# Fitting a minibinder to Drosophila acylphosphatase

The landmark of this site on Drosophila acylphosphatase is a tyrosine near the end of a helix, with a hydrophobic patch on one side and a short loop on the other. The design facing it is a 65-residue minibinder with two helices.

Target: MGTKDAATQTFRRKRAPPPLKAPESPNRSVQINSGSFFPLPEDKTIYNCSFEIFGIVQGVSFRMYTLRKATKLGVFGWCKNTLDDTVKGEIEGYARPFDAMRLWLQYSGSPTSRIDKCIFGETKKLTKFTYQDFTIRMD

Starting binder: QPPPSERYRKRAAFRRKMRQFRERFIRLIDELADPGISKEEYAEILRAFEELQAEKDRAIEEHAQ

Computed backbone of the complex, before any changes:
């Protein structure tokens, strides 16, 4: 990989704000929702949350790999690069694909990315999809 | 100071290790997607993610030294 110059990825100078408290499961919004949703076979609840990924995540094909993984899992939504050198977006899917996608965003990413922090917004329960595919936004 | 070939080998080994971590995370994710896993297995996979991240963090720290 090593596609872009790391200098572009380091324009951010400042560390993100200190997260929560002790790291036991500081990204708890993720852990709480993931751990509590062991799906029954008939479970058709659709889960939705926003995300923002910090680290070396621009110029490393992160959005393309996110699209590929979401498509494989049957997760819909969108992602985009931000002016703060992060990737943000929204995902929605059934319980297991949704959980798997969040874990991928938190622990895997694209081959040459470095994920320093992943923030998920509030998980919402929906009765039907609001997205019909997964897209990369340019705005 | 170390010779250039040693620095190159250290960086190459680190990149390989990072790729291996990514693949290990992906395998855990695929296990989570298996419709046959139990609630206990699901919880174990989540713990395995935390342990694997800690292992990765240690490897990153060692490389930076």
């Amino acid at each position: 990989m090593g596609t872009k110059d790391a200098a572009t990825q380091t324009f951010r100078r400042k560390r993100a704000p200190p997260p929560l408290k002790a790291p036991e499961s500081p990204n708890r919004s993720v852990q709480i929702n993931s751990g509590s949703f062991f799906p029954l076979p008939e479970d058709k609840t659709i889960y939705n949350c926003s995300f923002e990924i910090f680290g070396i995540v621009q110029g490393v094909s992160f959005r393309m790999y996110t699209l590929r993984k979401a498509t494989k899992l049957g997760v819909f939504g969108w992602c985009k690069n931000t002016l703060d050198d992060t990737v943000k977006g929204e995902i929605e899917g059934y319980a297991r694909p949704f959980d798997a996608m969040r874990l991928w965003l938190q622990y895997s990413g694209s081959p040459t990315s470095r994920i320093d922090k992943c923030i998920f917004g509030e998980t919402k329960k929906l009765t039907k999809f609001t997205y019909q595919d997964f897209t990369i936004r340019m705005d | 100071q170390p010779p250039p070939s040693e620095r190159y080998r250290k960086r190459a080994a680190f990149r390989r290790k990072m790729r291996q971590f990514r693949e290990r995370f992906i395998r855990l994710i695929d296990e989570l997607a298996d419709p046959g896993i139990s609630k206990e297995e699901y919880a174990e996979i989540l713990r395995a993610f935390e342990e694997l991240q800690a292992e990765k963090d240690r490897a990153i720290e060692e490389h930076a030294q």

At the start, binder Phe25, Phe49 and Gln53 surround that tyrosine, Tyr107. Binder Ile29 covers target Ala100, Leu103 and Trp104, binder Asp30 forms a salt bridge with target Lys69, and the binder's connecting loop meets target Arg96. All structures and binding effects here come from computation rather than measurement.

## Step 1: F49L and E50Y

With F49L and E50Y, the complex is predicted to be about as stable as before. On the binder's second helix, Phe49 rests against target Leu103 and Tyr107, whereas Leu49 only grazes Leu103. Binder Tyr50 brushes target Tyr107, where Glu50 has no lasting contact. The pose shifts, with gains and losses that may cancel, and the baseline stays.

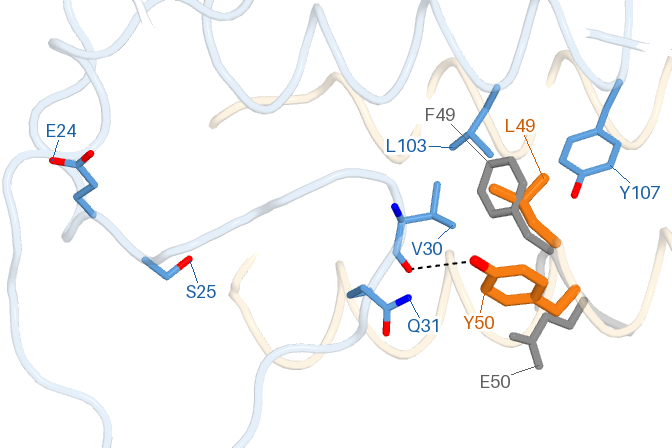
F49L and E50Y near target Leu103 and Tyr107, with old side chains gray, new ones orange and target residues blue. Only one of the repeated predictions is pictured each time, with dashes for its possible hydrogen bonds; only those that persist from model to model count as bonds in the text.

## Step 2: R22Q

Given R22Q, predicted binding drops. Arg22, on the binder's first helix, hydrogen-bonds to the backbone of target Gly109 and lies against Ser110 and Pro111. The variant cannot be placed reliably, but a shorter, neutral side chain plausibly serves that loop less well.

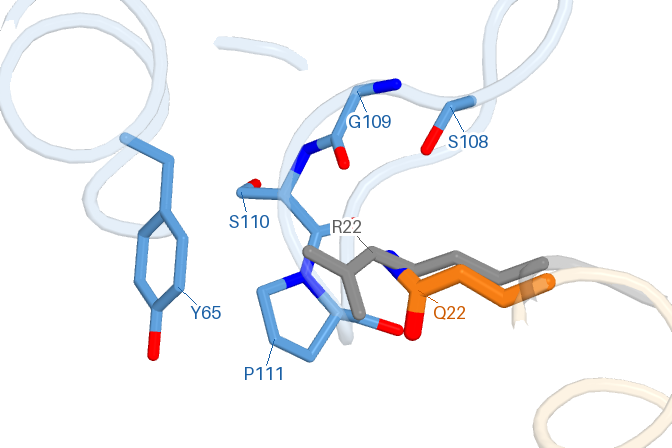
R22Q laid onto the baseline pose, near target Gly109, Ser110 and Pro111.

## Step 3: R22Y

For R22Y, computed affinity declines from the baseline. Again no dependable pose emerges. Tyrosine offers bulk and a hydroxyl, but it lacks the flexible, positive tip that probably suits the target loop's backbone carbonyls. The binder keeps Arg22.

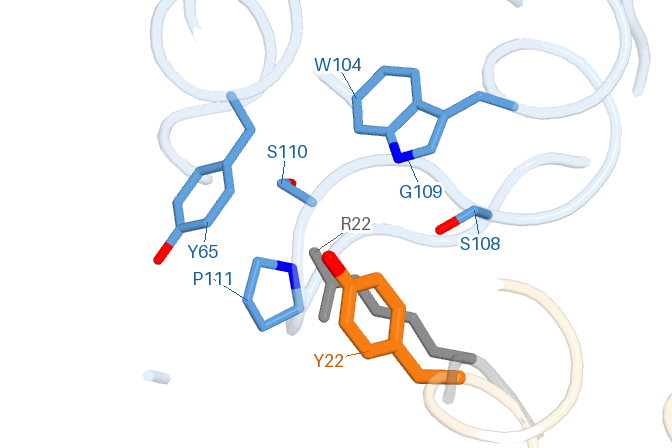
R22Y laid onto the baseline pose, near target Ser108 through Pro111.

## Step 4: F49W

The F49W variant's engagement with the target is expected to fade sharply. Its placement is uncertain, so I can only infer that the larger indole does not fit where binder Phe49 meets target Leu103 and Tyr107. The change is dropped.

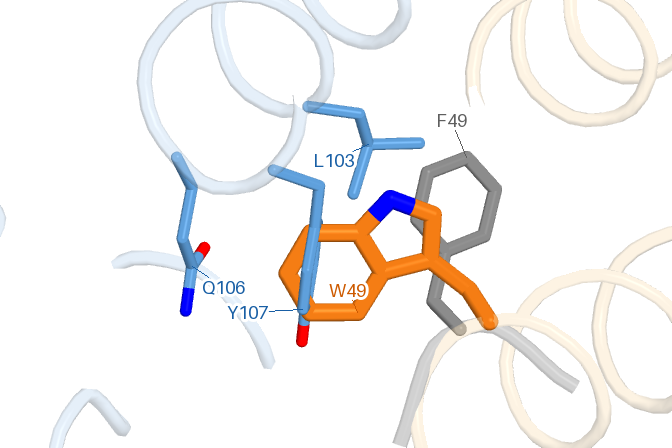
F49W laid onto the baseline pose, near target Leu103, Gln106 and Tyr107.

## Step 5: P35G and Q53N

With P35G and Q53N, the modelled interface is better, and both enter the baseline. In the binder's loop, Pro35 makes a backbone hydrogen bond to target Arg96, which Gly35 hardly reaches. Binder Asn53 stays against target Tyr107, like the glutamine it replaces. A more flexible loop might allow the accompanying shift in pose, but the contacts don't explain the gain, and neither change can be credited alone.

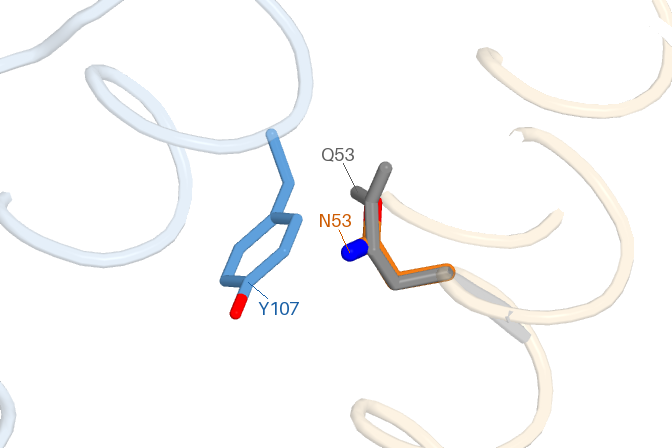
Q53N beside target Tyr107, with the old binder laid onto the new pose.

## Step 6: E50W and E55L

If the binder acquires E50W and E55L, the complex is predicted to be far less stable. Binder Glu50 only skims target Arg28, Glu55 has no steady partner, and the variant lacks a reliable pose. Lost contacts explain little here, though trading two helix charges for hydrophobic groups may matter. Neither is kept.

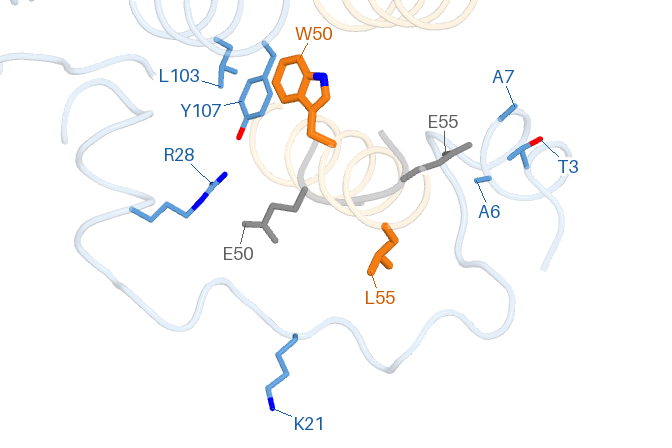
E50W and E55L laid onto the baseline pose, with target Arg28, Leu103 and Tyr107.

## Step 7: F49I

Given F49I, predicted binding rises, and the change carries forward. Binder Ile49 keeps phenylalanine's contact with target Tyr107 but gives up Leu103. As the pose shifts, target Arg96 gains a backbone hydrogen bond with binder Ile37 and packing from binder Tyr42, while binder Lys39 and Tyr42 leave target Phe38. A compact, branched side chain may let the helices settle more favorably.

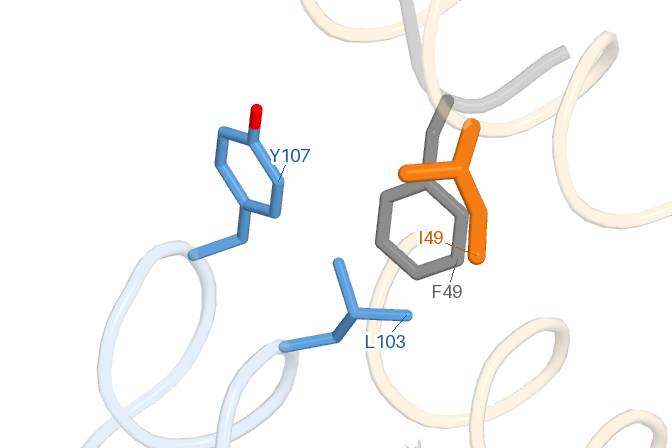
F49I beside target Leu103 and Tyr107.

## Step 8: N53V and K56L

For N53V with K56L, computed affinity falls far below the baseline. Binder Val53 still meets target Tyr107, but Leu56 loses lysine's faint contact with it. The shifted pose adds some packing, including binder Phe25 against target Leu103 and Ser108. However, binder Arg22, Ile29 and Ile49 lose their packing against target Ser108, Trp104 and Tyr107, respectively. That trade may be the cost, and the pair is discarded.

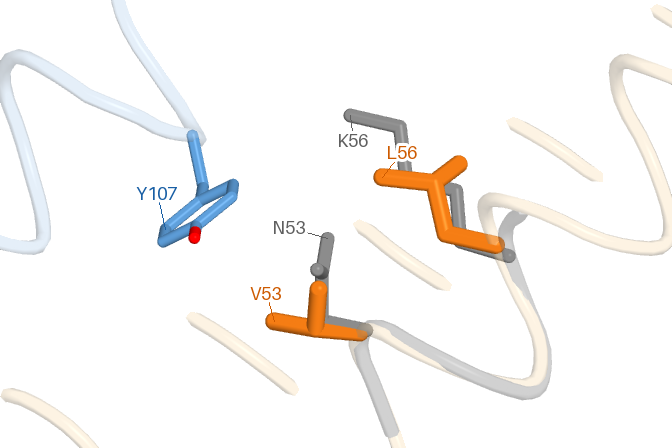
N53V and K56L near target Tyr107, with the old binder laid onto the new pose.

## Step 9: I29W and S38W

With I29W and S38W, engagement is expected to weaken greatly. Binder Ile29 sits on the target's hydrophobic patch, while Ser38 in the binder's loop just brushes target Arg96. Crowding at the patch is a reasonable guess, but two changes and no trustworthy pose leave the cause open. The baseline holds.

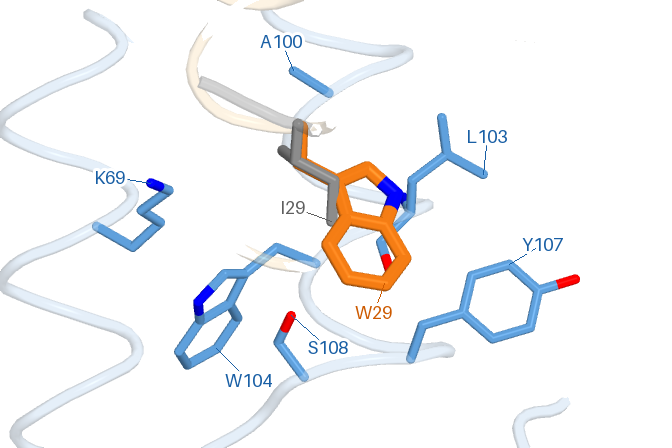
I29W laid onto the baseline pose, near target Ala100, Leu103 and Trp104.

## Step 10: F25Y and K56L

The modelled interface for F25Y with K56L is far worse than the baseline's. Binder Phe25 leans on target Tyr107, which binder Lys56 only grazes, and the variant has no convincing placement. Burying a new hydroxyl could be costly, but K56L also appears in step 8 and may contribute both times. Both are set aside.

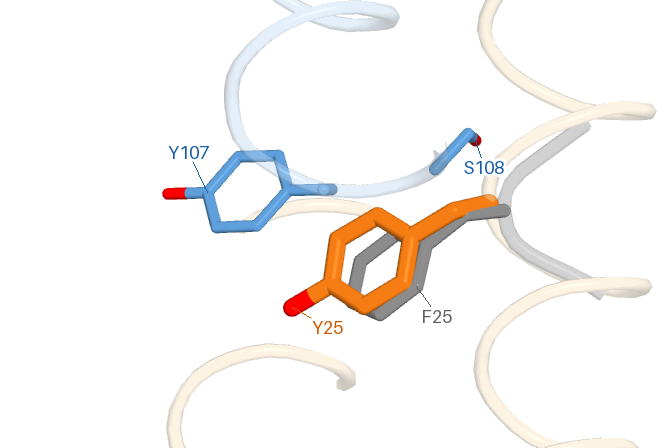
F25Y laid onto the baseline pose, near target Tyr107 and Ser108.

## Step 11: I29Y

With I29Y alone, the complex is predicted to be much less stable. No reliable pose shows what becomes of the contacts with target Ala100, Leu103 and Trp104. Together with step 9, this suggests that the patch has room for a branched aliphatic group but not a large ring. Binder Ile29 stays.

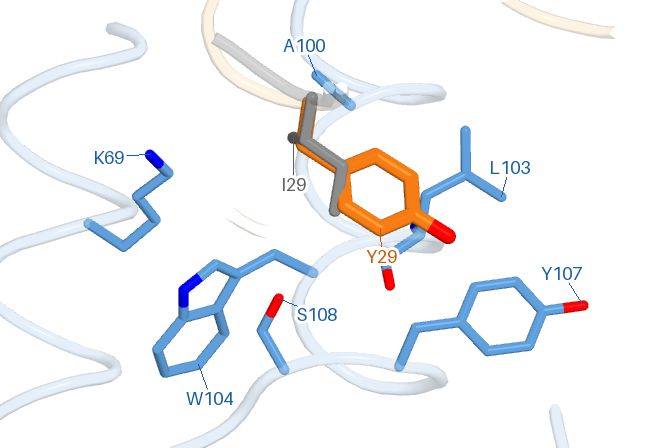
I29Y laid onto the baseline pose, near target Ala100, Leu103 and Trp104.

## Step 12: R22K and L32V

Given R22K and L32V, predicted binding strengthens, and both join the baseline. Going into this step, binder Arg22 hydrogen-bonds to the backbone of target Ser110. In the shifted pose, Lys22 bonds to the backbones of target Ser108, Ser110 and Ser113, plus the Ser113 side chain. Its compact ammonium group seems well matched to this cluster of oxygens.

Meanwhile, binder Val32 settles against target Ala100 and Leu103, where Leu32 only skims Arg96 and Leu103. Either change, or both, could supply the gain.

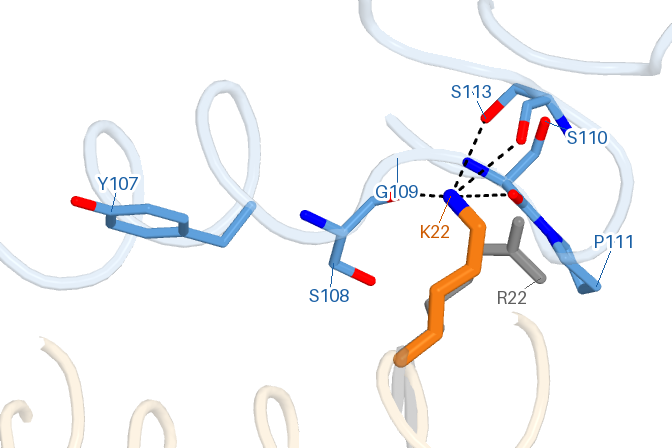
R22K near target Ser108, Ser110 and Ser113, with the old binder laid onto the new pose.

## Step 13: L46V

For L46V, computed affinity declines. Leu46, on the binder's second helix, lightly touches target Leu103; the shorter valine loses that contact and the pose moves. So faint a contact is a thin explanation, and leucine may also support the binder's own fold. It is retained.

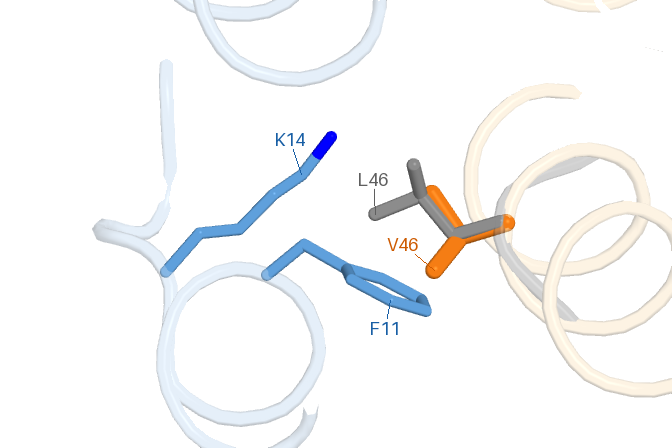
L46V with target Phe11 and Lys14, the old binder laid onto the new pose.

## Step 14: K39Y and I49M

With K39Y and I49M, engagement is expected to fade. Binder Tyr39 reaches target Leu20, Ile32 and Phe38, where Lys39 has no steady partner, and binder Met49 touches target Leu103 as well as Tyr107. But the pose shifts, and binder Tyr42 comes off target Arg96. That loss may outweigh the added packing, and neither change is kept.

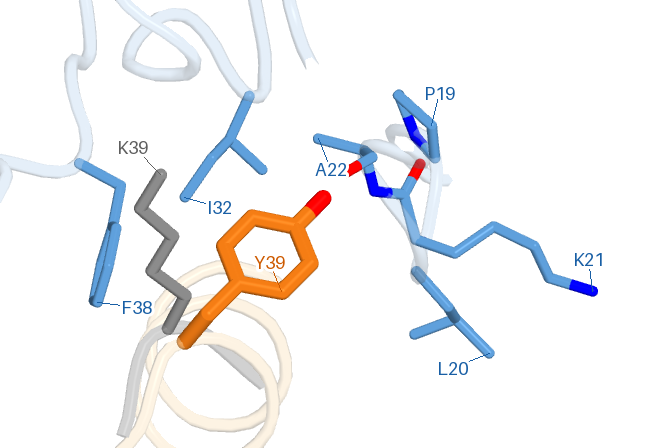
K39Y near target Leu20, Ile32 and Phe38, with the old binder laid onto the new pose.

## Step 15: K22E and N53S

The modelled interface for K22E with N53S is much worse. The binder adopts a different pose, in which Glu22 touches target Pro111 but makes none of lysine's hydrogen bonds. Binder Ser53 still meets target Tyr107. A negative charge facing backbone carbonyls is the likelier cause, though it is not tested alone. The baseline stands.

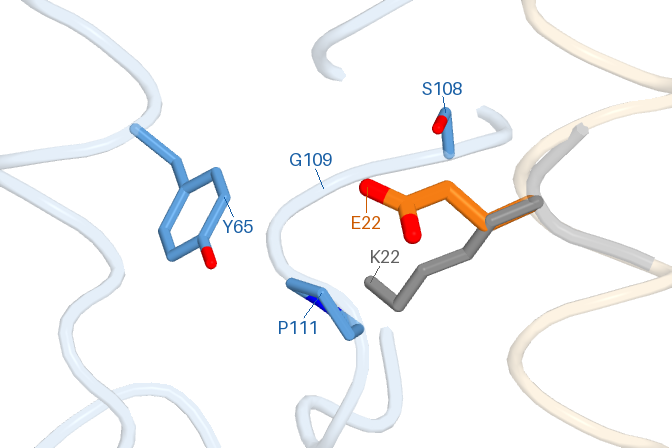
K22E near target Ser108, Gly109 and Pro111, with the old binder laid onto the new pose.

## Step 16: R19I and E41A

If the binder takes R19I and E41A, the complex is predicted to be far less stable. Binder Arg19 lies against target Pro111, while binder Glu41 has no lasting target contact. The variant cannot be placed with confidence, so losing arginine's reach to the loop is only one possible reason. The pair is dropped.

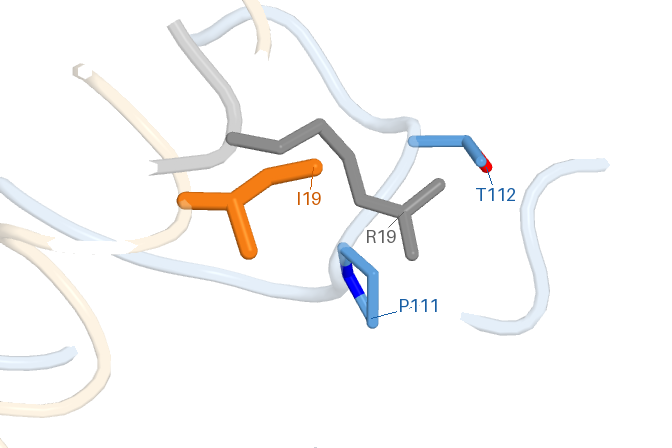
R19I laid onto the baseline pose, near target Pro111 and Thr112.

## Step 17: P2L and I37T

Given P2L and I37T, predicted binding stays about level. Binder position 2 has no steady target contact either way. In a shifted pose, binder Thr37 only grazes target Phe38 and Arg96, giving up Ile37's packing and backbone hydrogen bond to Arg96. The contacts don't explain why this is tolerated, and the baseline is unchanged.

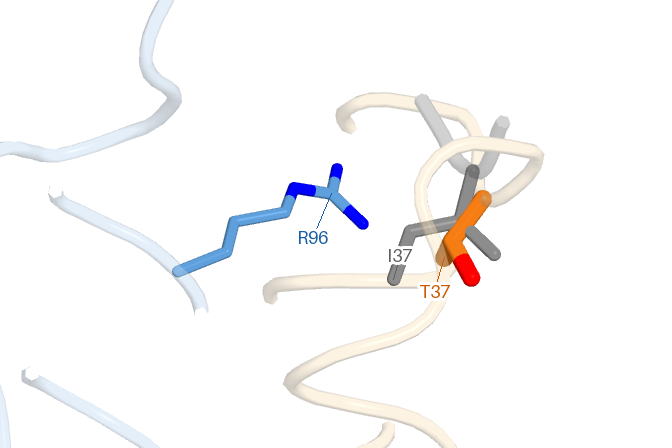
I37T near target Arg96, with the old binder laid onto the new pose.

## Step 18: A43D

For A43D, computed affinity shows no real departure from the baseline. Neither side chain at this spot on the binder's second helix holds a target contact, which fits the outcome, although the modelled pose is different. Alanine stays.

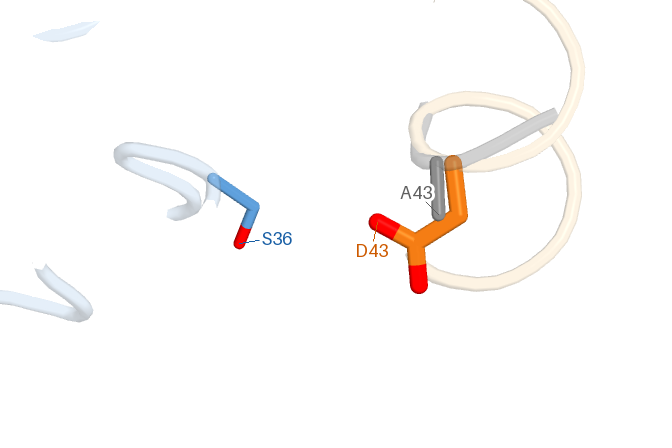
A43D with target Ser36, the old binder laid onto the new pose.

## The design with R22K, L32V, P35G, F49I and Q53N

The best design comes from step 12 and is predicted to bind far better than the start, with a confidently modelled interface.

Final binder: QPPPSERYRKRAAFRRKMRQFKERFIRLIDEVADGGISKEEYAEILRAIEELNAEKDRAIEEHAQ

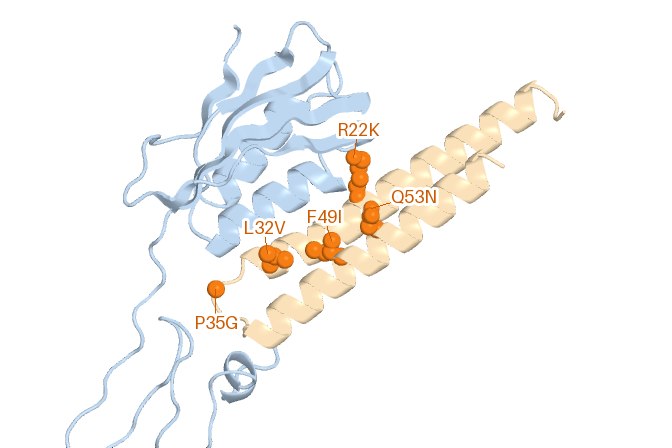
The whole final complex, with the target pale blue, the binder pale orange and side chains that differ from the start as orange spheres.

## What this target wants

On the binder's first helix, the predictions favor a positive group at 22, with lysine bonding into the target's Ser108 to Ser113 stretch, and Arg19 alongside target Pro111. They favor compact aliphatic residues at binder positions 29 and 32 over the hydrophobic patch, and binder Phe25, Ile49 and Asn53 around target Tyr107. Of the retained changes, only F49I is tested alone.

The favored model also keeps binder Asp30 paired with target Lys69, binder Tyr42 against target Arg96 and Asp99, and the backbone of binder Asp34 and Ile37 bonded to Arg96, although the Ile37 bond appears dispensable.

The predictions argue against large rings at binder position 29, tryptophan at 49, neutral or acidic residues at 22, and shortening Leu46 to valine. Extra hydrophobic side chains around the edge bring no predicted benefit in the combinations tried, so the better bet is a close fit at the central patch with the polar contacts on either side preserved.